A binder for this site on a RidA family protein from Burkholderiales faces a mixed surface: largely helical, with small and nonpolar side chains set among polar groups and charges of both signs. It must cover the former without burying the latter unpaired.

Target sequence: MGNLICSSGIGGKDPADGQLPPDAASQARLAFDNMERLLEAGGATLADVAKLTVYAKDNSVRQAINTEWLRCFPDAADRPARHILIQDLQHGMWLQLEFIALIQKAG

Starting nanobody (VHH): QVQLQESGGGLVQPGGSLRLSCAASGSISSLNSMGWYRQPPGKQREWVATIYNDGPTHYADSVKGRFAISRDNAKNTVYLQMNDLKPEDTAVYYCNAVAGDRQSWGQGTQVTVSS

The predicted pose of the binder on its target:
């Protein structure tokens, strides 16, 4: 509630069936789409994201992360801060997102 | 540097089809993905489709089932087959390439869907 939104971990599960796709590209796309859905549910948009932390299984998923990042934040002047960390993830996960968003008001 | 050259835009009636092409040249050995964006009149640029270097494809919901992205590796060319075109598909279409953490853009090609 209020103008600050902090997410928990957002994985690449398909919301239609709750399953993780096996490949990194599909998980990356779904994780970023799931982030957008969560923002919308909280009354925010991608433009309100101030910082994105990405937990990656290893460096091999960076290409997919970068592709989906640039898809979601295509204007370099408006991108949030980003930090990618390598972490042991569980259960076939390639990545997990966490964000901090601030709903901007006039004034 | 990756250089991108689009072609294939034009005027088409609703329900029609077009195929866009995007040829990539330059420093292409590090490409992650290529894709298409579009900018409708008076609107912000929006993502349309992506093809990863290793094959996976993804589409915006508004074009899923109507558009198909593909790649000819021998020509370093990505295609966007656009079927069942609607007036809302009218836009300048831009080719995009991602290499490492950087992206490159083509000059854009106009697609107009009008009766």
């Amino acid at each position: 509630m209020g103008n600050l939104i902090c997410s928990s971990g957002i994985g690449g599960k398909d919301p239609a069936d709750g399953q993780l796709p096996p490949d990194a590209a599909s998980q990356a796309r779904l994780a970023f789409d799931n982030m957008e859905r969560l923002l919308e549910a909280g009354g925010a948009t991608l433009a309100d994201v101030a910082k994105l932390t990405v937990y990656a299984k290893d460096n091999s998923v960076r290409q997919a992360i970068n592709t989906e990042w640039l898809r979601c934040f295509p204007d370099a002047a408006d991108r949030p801060a980003r930090h990618i960390l390598i972490q042991d993830l569980q259960h076939g996960m390639w990545l997990q997102l966490e964000f901090i968003a601030l709903i901007q008001k006039a004034g | 540097q990756v250089q991108l050259q689009e072609s294939g835009g034009g005027l088409v009636q609703p329900g029609g089809s077009l195929r866009l092409s995007c040829a990539a040249s330059g420093s292409i050995s590090s490409l992650n993905s290529m894709g298409w964006y579009r900018q409708p009149p008076g609107k912000q640029r929006e993502w349309v489709a992506t093809i990863y270097n290793d094959g996976p494809t993804h589409y915006a919901d508004s074009v899923k089932g109507r558009f198909a992205i593909s790649r000819d590796n021998a020509k370093n060319t990505v295609y966007l087959q656009m079927n069942d075109l609607k007036p809302e598909d009218t836009a300048v279409y831009y080719c995009n390439a991602v290499a490492g953490d950087r992206q490159s853009w083509g000059q854009g090609t106009q697609v107009t869907v009008s009766s």

Every structure and outcome here is a model's prediction, untested by experiment. Numbering is sequential along each chain, with no antibody scheme. Each round edits the reference, meaning the best nanobody so far.

## Round 1: Y52G

Q: What happens when Y52G removes an aromatic side chain from CDR2?

A: The modelled interaction gets much weaker, so the edit is dropped. Y52 rests against target A25, A64 and T67 and hydrogen-bonds to E68. Glycine has no side chain for either job, which probably explains why no reliable pose emerges.

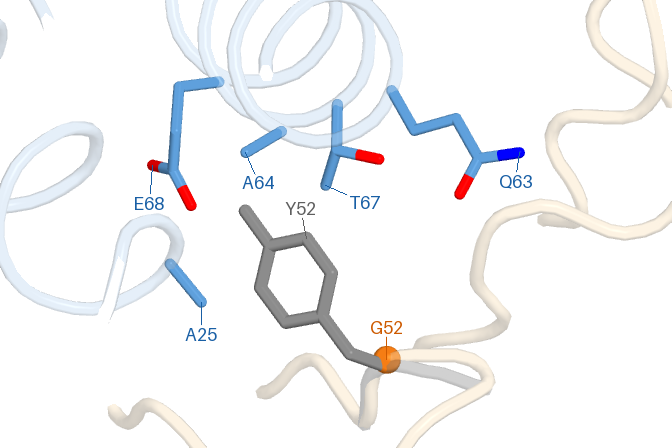
Y52G overlaid on the reference pose, with the old side chain gray, the new residue orange and target A25, Q63, A64, T67 and E68 blue. Only one of the repeated predictions is pictured each time, with dashes for its possible hydrogen bonds; the discussion ignores those that don't recur across predictions.

## Round 2: D101E+Q103E

Q: How does D101E+Q103E, in CDR3, fare?

A: It gives a better predicted binder and becomes the reference. D101 only grazes target N66 and L70, whereas the longer E101 forms a salt bridge with R62. E103 keeps Q103's contact with target L70 but, lacking the amide donor, loses the hydrogen bond to P74's backbone.

The pose also shifts: framework Y37 meets target L70 and P74, and framework Q44 meets D75, while binder Y52 leaves A25 and A64 and binder P56 leaves A25. The salt bridge plausibly helps, but neither edit is tested alone.

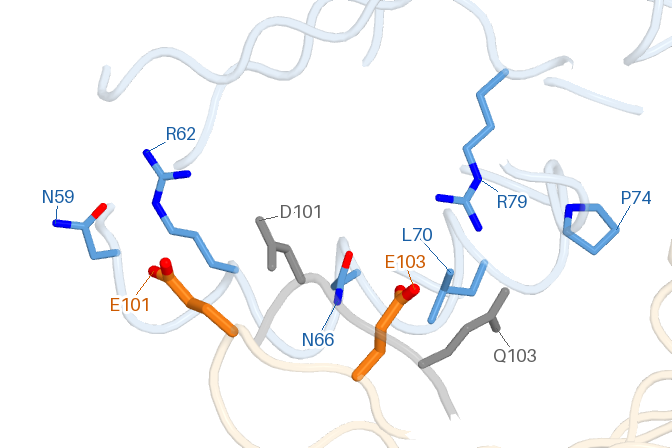
D101E+Q103E with target R62, N66, L70 and P74.

## Round 3: P56N+H58D

Q: What does P56N+H58D do in CDR2?

A: The modelled interaction gets stronger, and both edits join the reference. H58 lies against target R29 and R71; D58 instead pairs its negative charge with R29. P56 hardly reaches target R29, and N56 has no lasting contact. Charge pairing may explain the gain, though the edits are not separated and an unfavorable approach of binder D54 to target D23 also disappears.

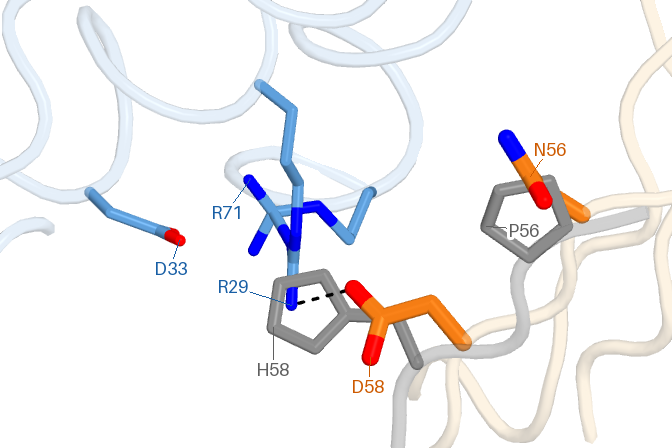
P56N+H58D with target R29, D33 and R71.

## Round 4: E103D

Q: E103D shortens a CDR3 acid by one carbon. What follows?

A: A far poorer predicted binder results, with no dependable pose, so E103 stays. Glutamate here, like the original glutamine, leans on target L70. Since aspartate keeps the charge, reach seems to matter.

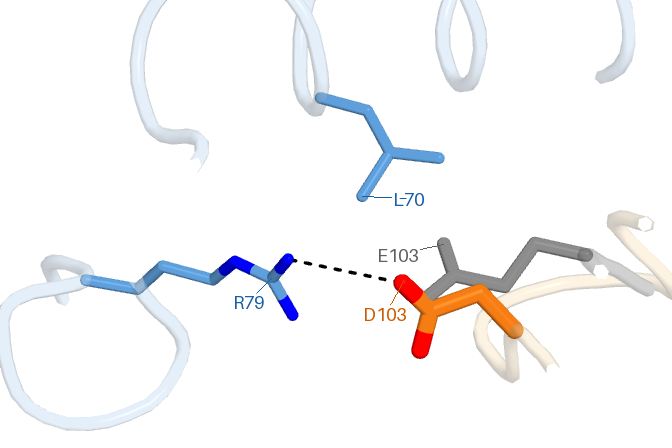
E103D with target L70 and R79.

## Round 5: S33G+E101G

Q: What comes of S33G+E101G, placing glycines in CDR1 and CDR3?

A: The modelled interaction becomes much weaker, and the reference stands. S33 hydrogen-bonds to target T67, and E101 pairs with target R62. Glycine removes both side chains and adds flexibility; either edit could account for the uncertain pose.

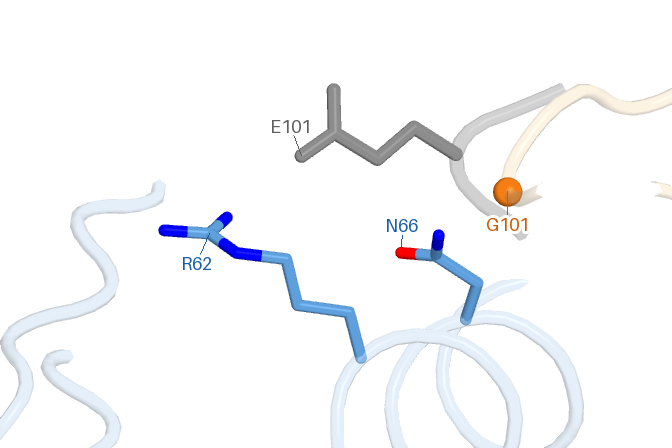
E101G overlaid on the reference pose, with target R62 and N66.

## Round 6: D58Q

Q: How does D58Q, from acid to amide in CDR2, compare?

A: This is a much poorer predicted binder, so D58 remains. Neutral glutamine cannot keep the salt bridge to target R29, and no convincing pose is found. Charge probably contributes, although earlier designs hold a pose with histidine here.

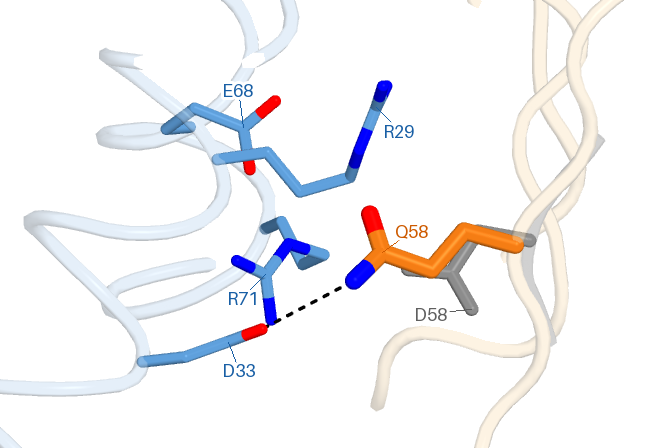
D58Q with target R29, D33, E68 and R71.

## Round 7: S33R+E101D

Q: S33R+E101D lengthens a CDR1 side chain and shortens one in CDR3. With what result?

A: The modelled interaction is far weaker, the pose is uncertain, and neither edit is kept. Arginine may crowd target T67 where serine hydrogen-bonds, while aspartate may fall short of target R62.

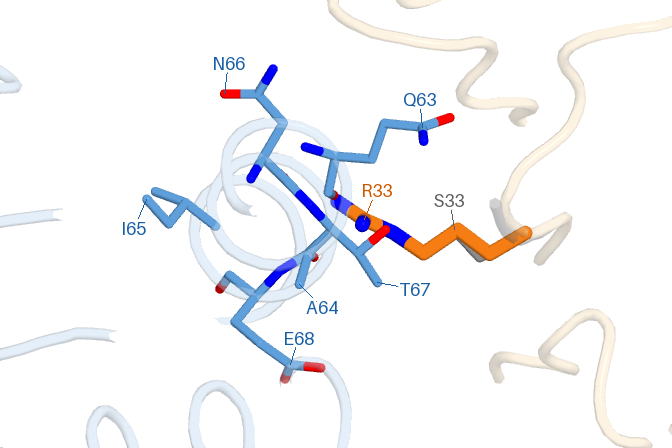
S33R overlaid on the reference pose, with target Q63 through E68.

## Round 8: N96W

Q: What is the effect of N96W at the base of CDR3?

A: It makes a much poorer predicted binder and is discarded. N96 only brushes target L70, and the variant cannot be placed reliably. That slight contact does not explain the loss; tryptophan may be too bulky.

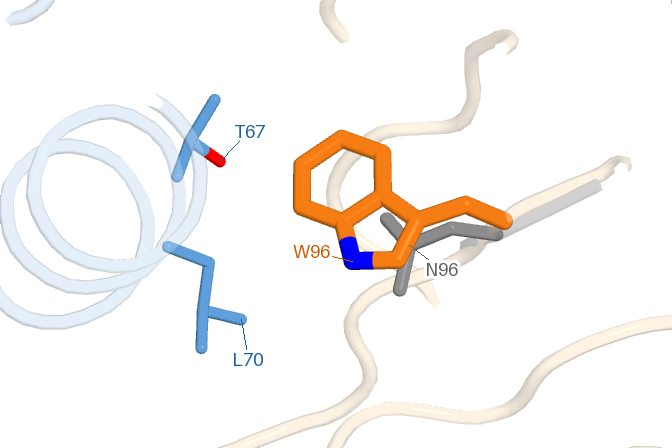
N96W with target T67 and L70.

## Round 9: S33R+E103M

Q: What about S33R+E103M, spanning CDR1 and CDR3?

A: The modelled interaction gets much weaker, leaving the reference unchanged. Methionine could in principle cover target L70 as E103 does, but no trustworthy pose shows this. Both S33R variants replace the serine bonded to target T67, which casts suspicion on that edit without isolating it.

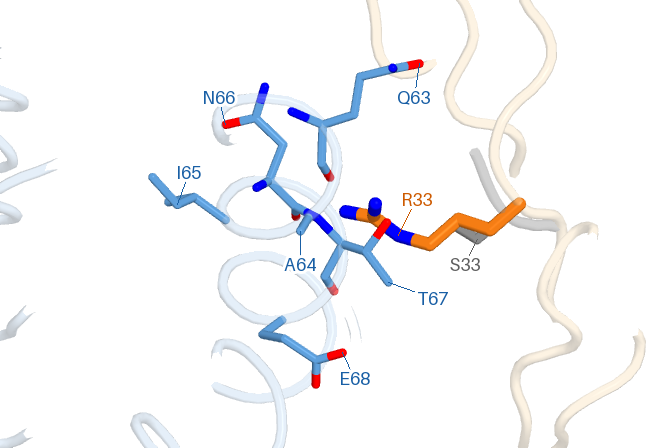
S33R overlaid on the reference pose, near target Q63 through E68.

## Round 10: D58E+V98I

Q: D58E+V98I adds one carbon each in CDR2 and CDR3. How does it fare?

A: The variant is a far poorer predicted binder and is set aside. In the reference, D58 pairs with target R29 and V98 sits against target N66. Both edits preserve chemical character, yet the pose becomes doubtful, suggesting a tight fit at one position or both.

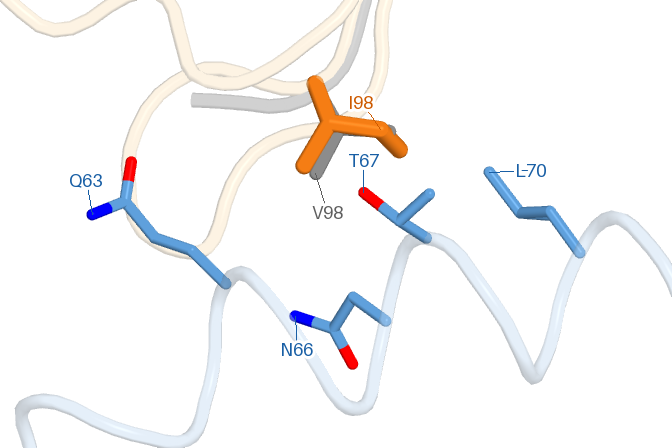
V98I overlaid on the reference pose, with target Q63, N66, T67 and L70.

## Round 11: Y52R+E101F

Q: What follows from Y52R+E101F in CDR2 and CDR3?

A: A much weaker modelled interaction follows, without a clear pose, and the reference holds. Arginine replaces the ring lying on target T67 and E68, and phenylalanine cannot form a salt bridge with target R62. Either loss might suffice.

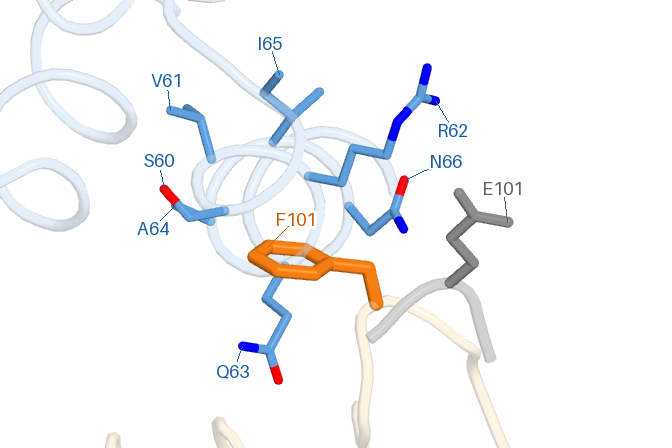
E101F overlaid on the reference pose, with target S60 through N66.

## Round 12: S30H+V98L

Q: How does S30H+V98L, enlarging residues in CDR1 and CDR3, turn out?

A: It yields a far poorer predicted binder with no settled pose, so both edits are dropped. S30 merely skims target Q63, while V98 contacts target N66. Together with round 10, this hints at limited room around V98, though neither round isolates it.

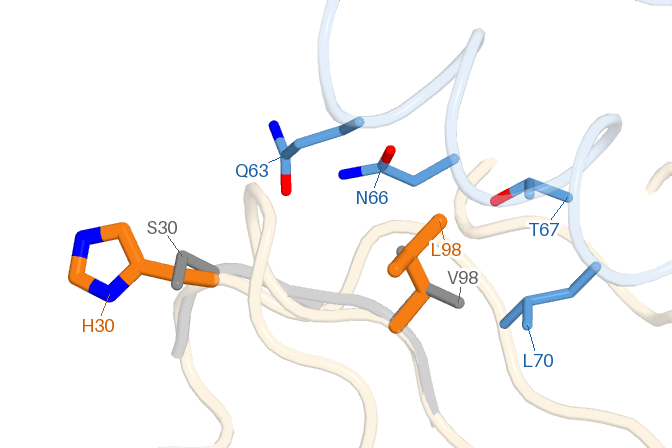
S30H+V98L overlaid on the reference pose, with target Q63, N66, T67 and L70.

## Round 13: S30Q

Q: What does S30Q do in CDR1?

A: The modelled interaction is about the same, and S30 is retained. Serine and glutamine alike scarcely reach target Q63, consistent with a position on the rim.

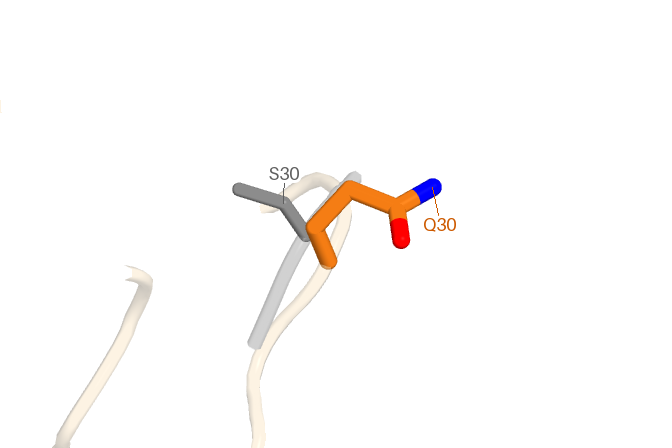
S30Q, with no target residue near enough to draw.

## Round 14: Y52H+G100D

Q: Where does Y52H+G100D, in CDR2 and CDR3, lead?

A: To a much poorer predicted binder, which has no reliable pose and is not kept. Histidine may miss target E68, which tyrosine's hydroxyl reaches. G100 makes a backbone hydrogen bond to target Q63, and adding a side chain could disturb it.

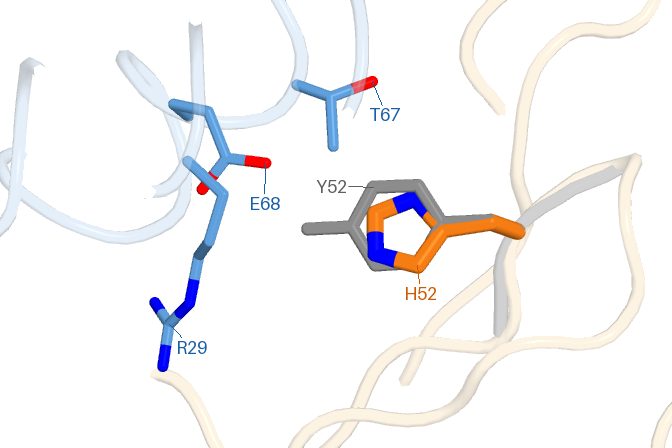
Y52H overlaid on the reference pose, with target R29, T67 and E68.

## Round 15: E101L+E103Y

Q: E101L+E103Y makes CDR3 more hydrophobic. What happens?

A: The modelled interaction turns far weaker, so both glutamates stay. Leucine cannot pair with the charge of target R62, and tyrosine may fit against target L70 less well than E103. With the pose unresolved, the cause remains open.

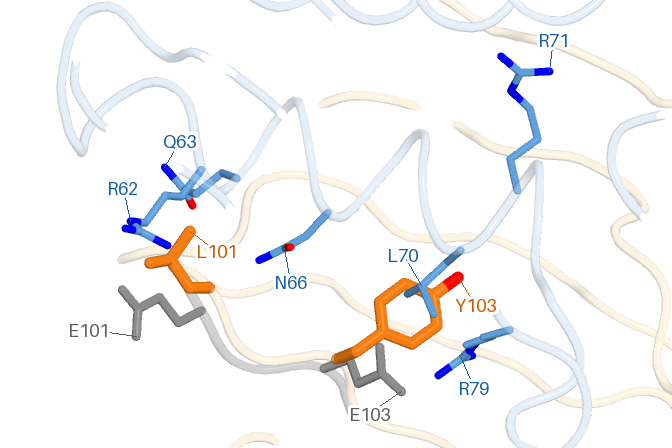
E101L+E103Y overlaid on the reference pose, with target R62, N66, L70 and R79.

## Round 16: N32H

Q: What is the outcome of N32H in CDR1?

A: The modelled interaction gets much stronger, and this variant becomes the reference. N32 touches target Q63 and hydrogen-bonds to T67. H32 gives up that bond but nestles against target A25, Q63, A64 and T67. Its flat ring probably covers the patch around the two small alanines more fully.

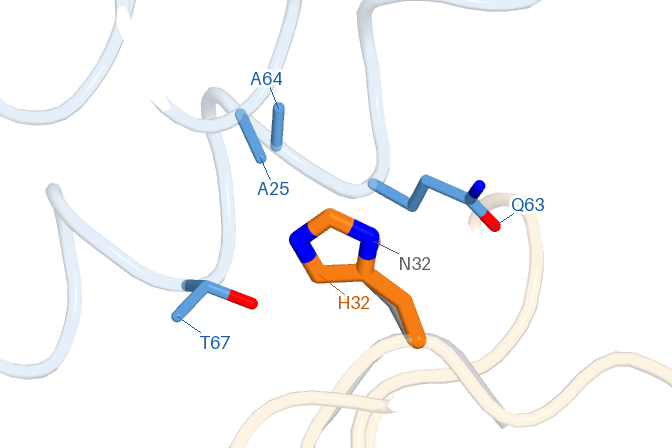
N32H with target A25, Q63, A64 and T67.

## What this target wants

The best design carries N32H+P56N+H58D+D101E+Q103E and is a far better predicted binder than the start.

Final sequence: QVQLQESGGGLVQPGGSLRLSCAASGSISSLHSMGWYRQPPGKQREWVATIYNDGNTDYADSVKGRFAISRDNAKNTVYLQMNDLKPEDTAVYYCNAVAGERESWGQGTQVTVSS

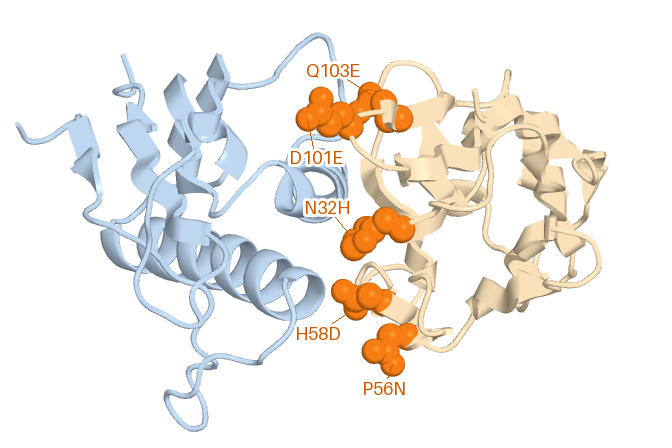
The final complex, with the target pale blue, the binder pale orange and side chains that differ from the start as orange spheres.

The predictions favor histidine at binder position 32, over target A25 and A64, with a small S33 bonding to target T67 and an aromatic Y52 reaching target E68. In CDR3 they favor glutamates at 101 and 103, long enough for target R62 and L70, and appear to prefer compact V98 and G100 beside target Q63. Framework Y37, Q44, R45, W47 and W105 extend the interface across target L70, R71, P74, D75 and D78, but are never varied. Aspartate is preferred to glutamine at binder position 58, although its salt bridge to target R29 is not among the final design's contacts.

The predictions argue against stripping Y52, shortening E103 or putting tryptophan at 96. On the less certain evidence of paired edits, they also discourage replacing S33 or E101 and enlarging V98 or G100.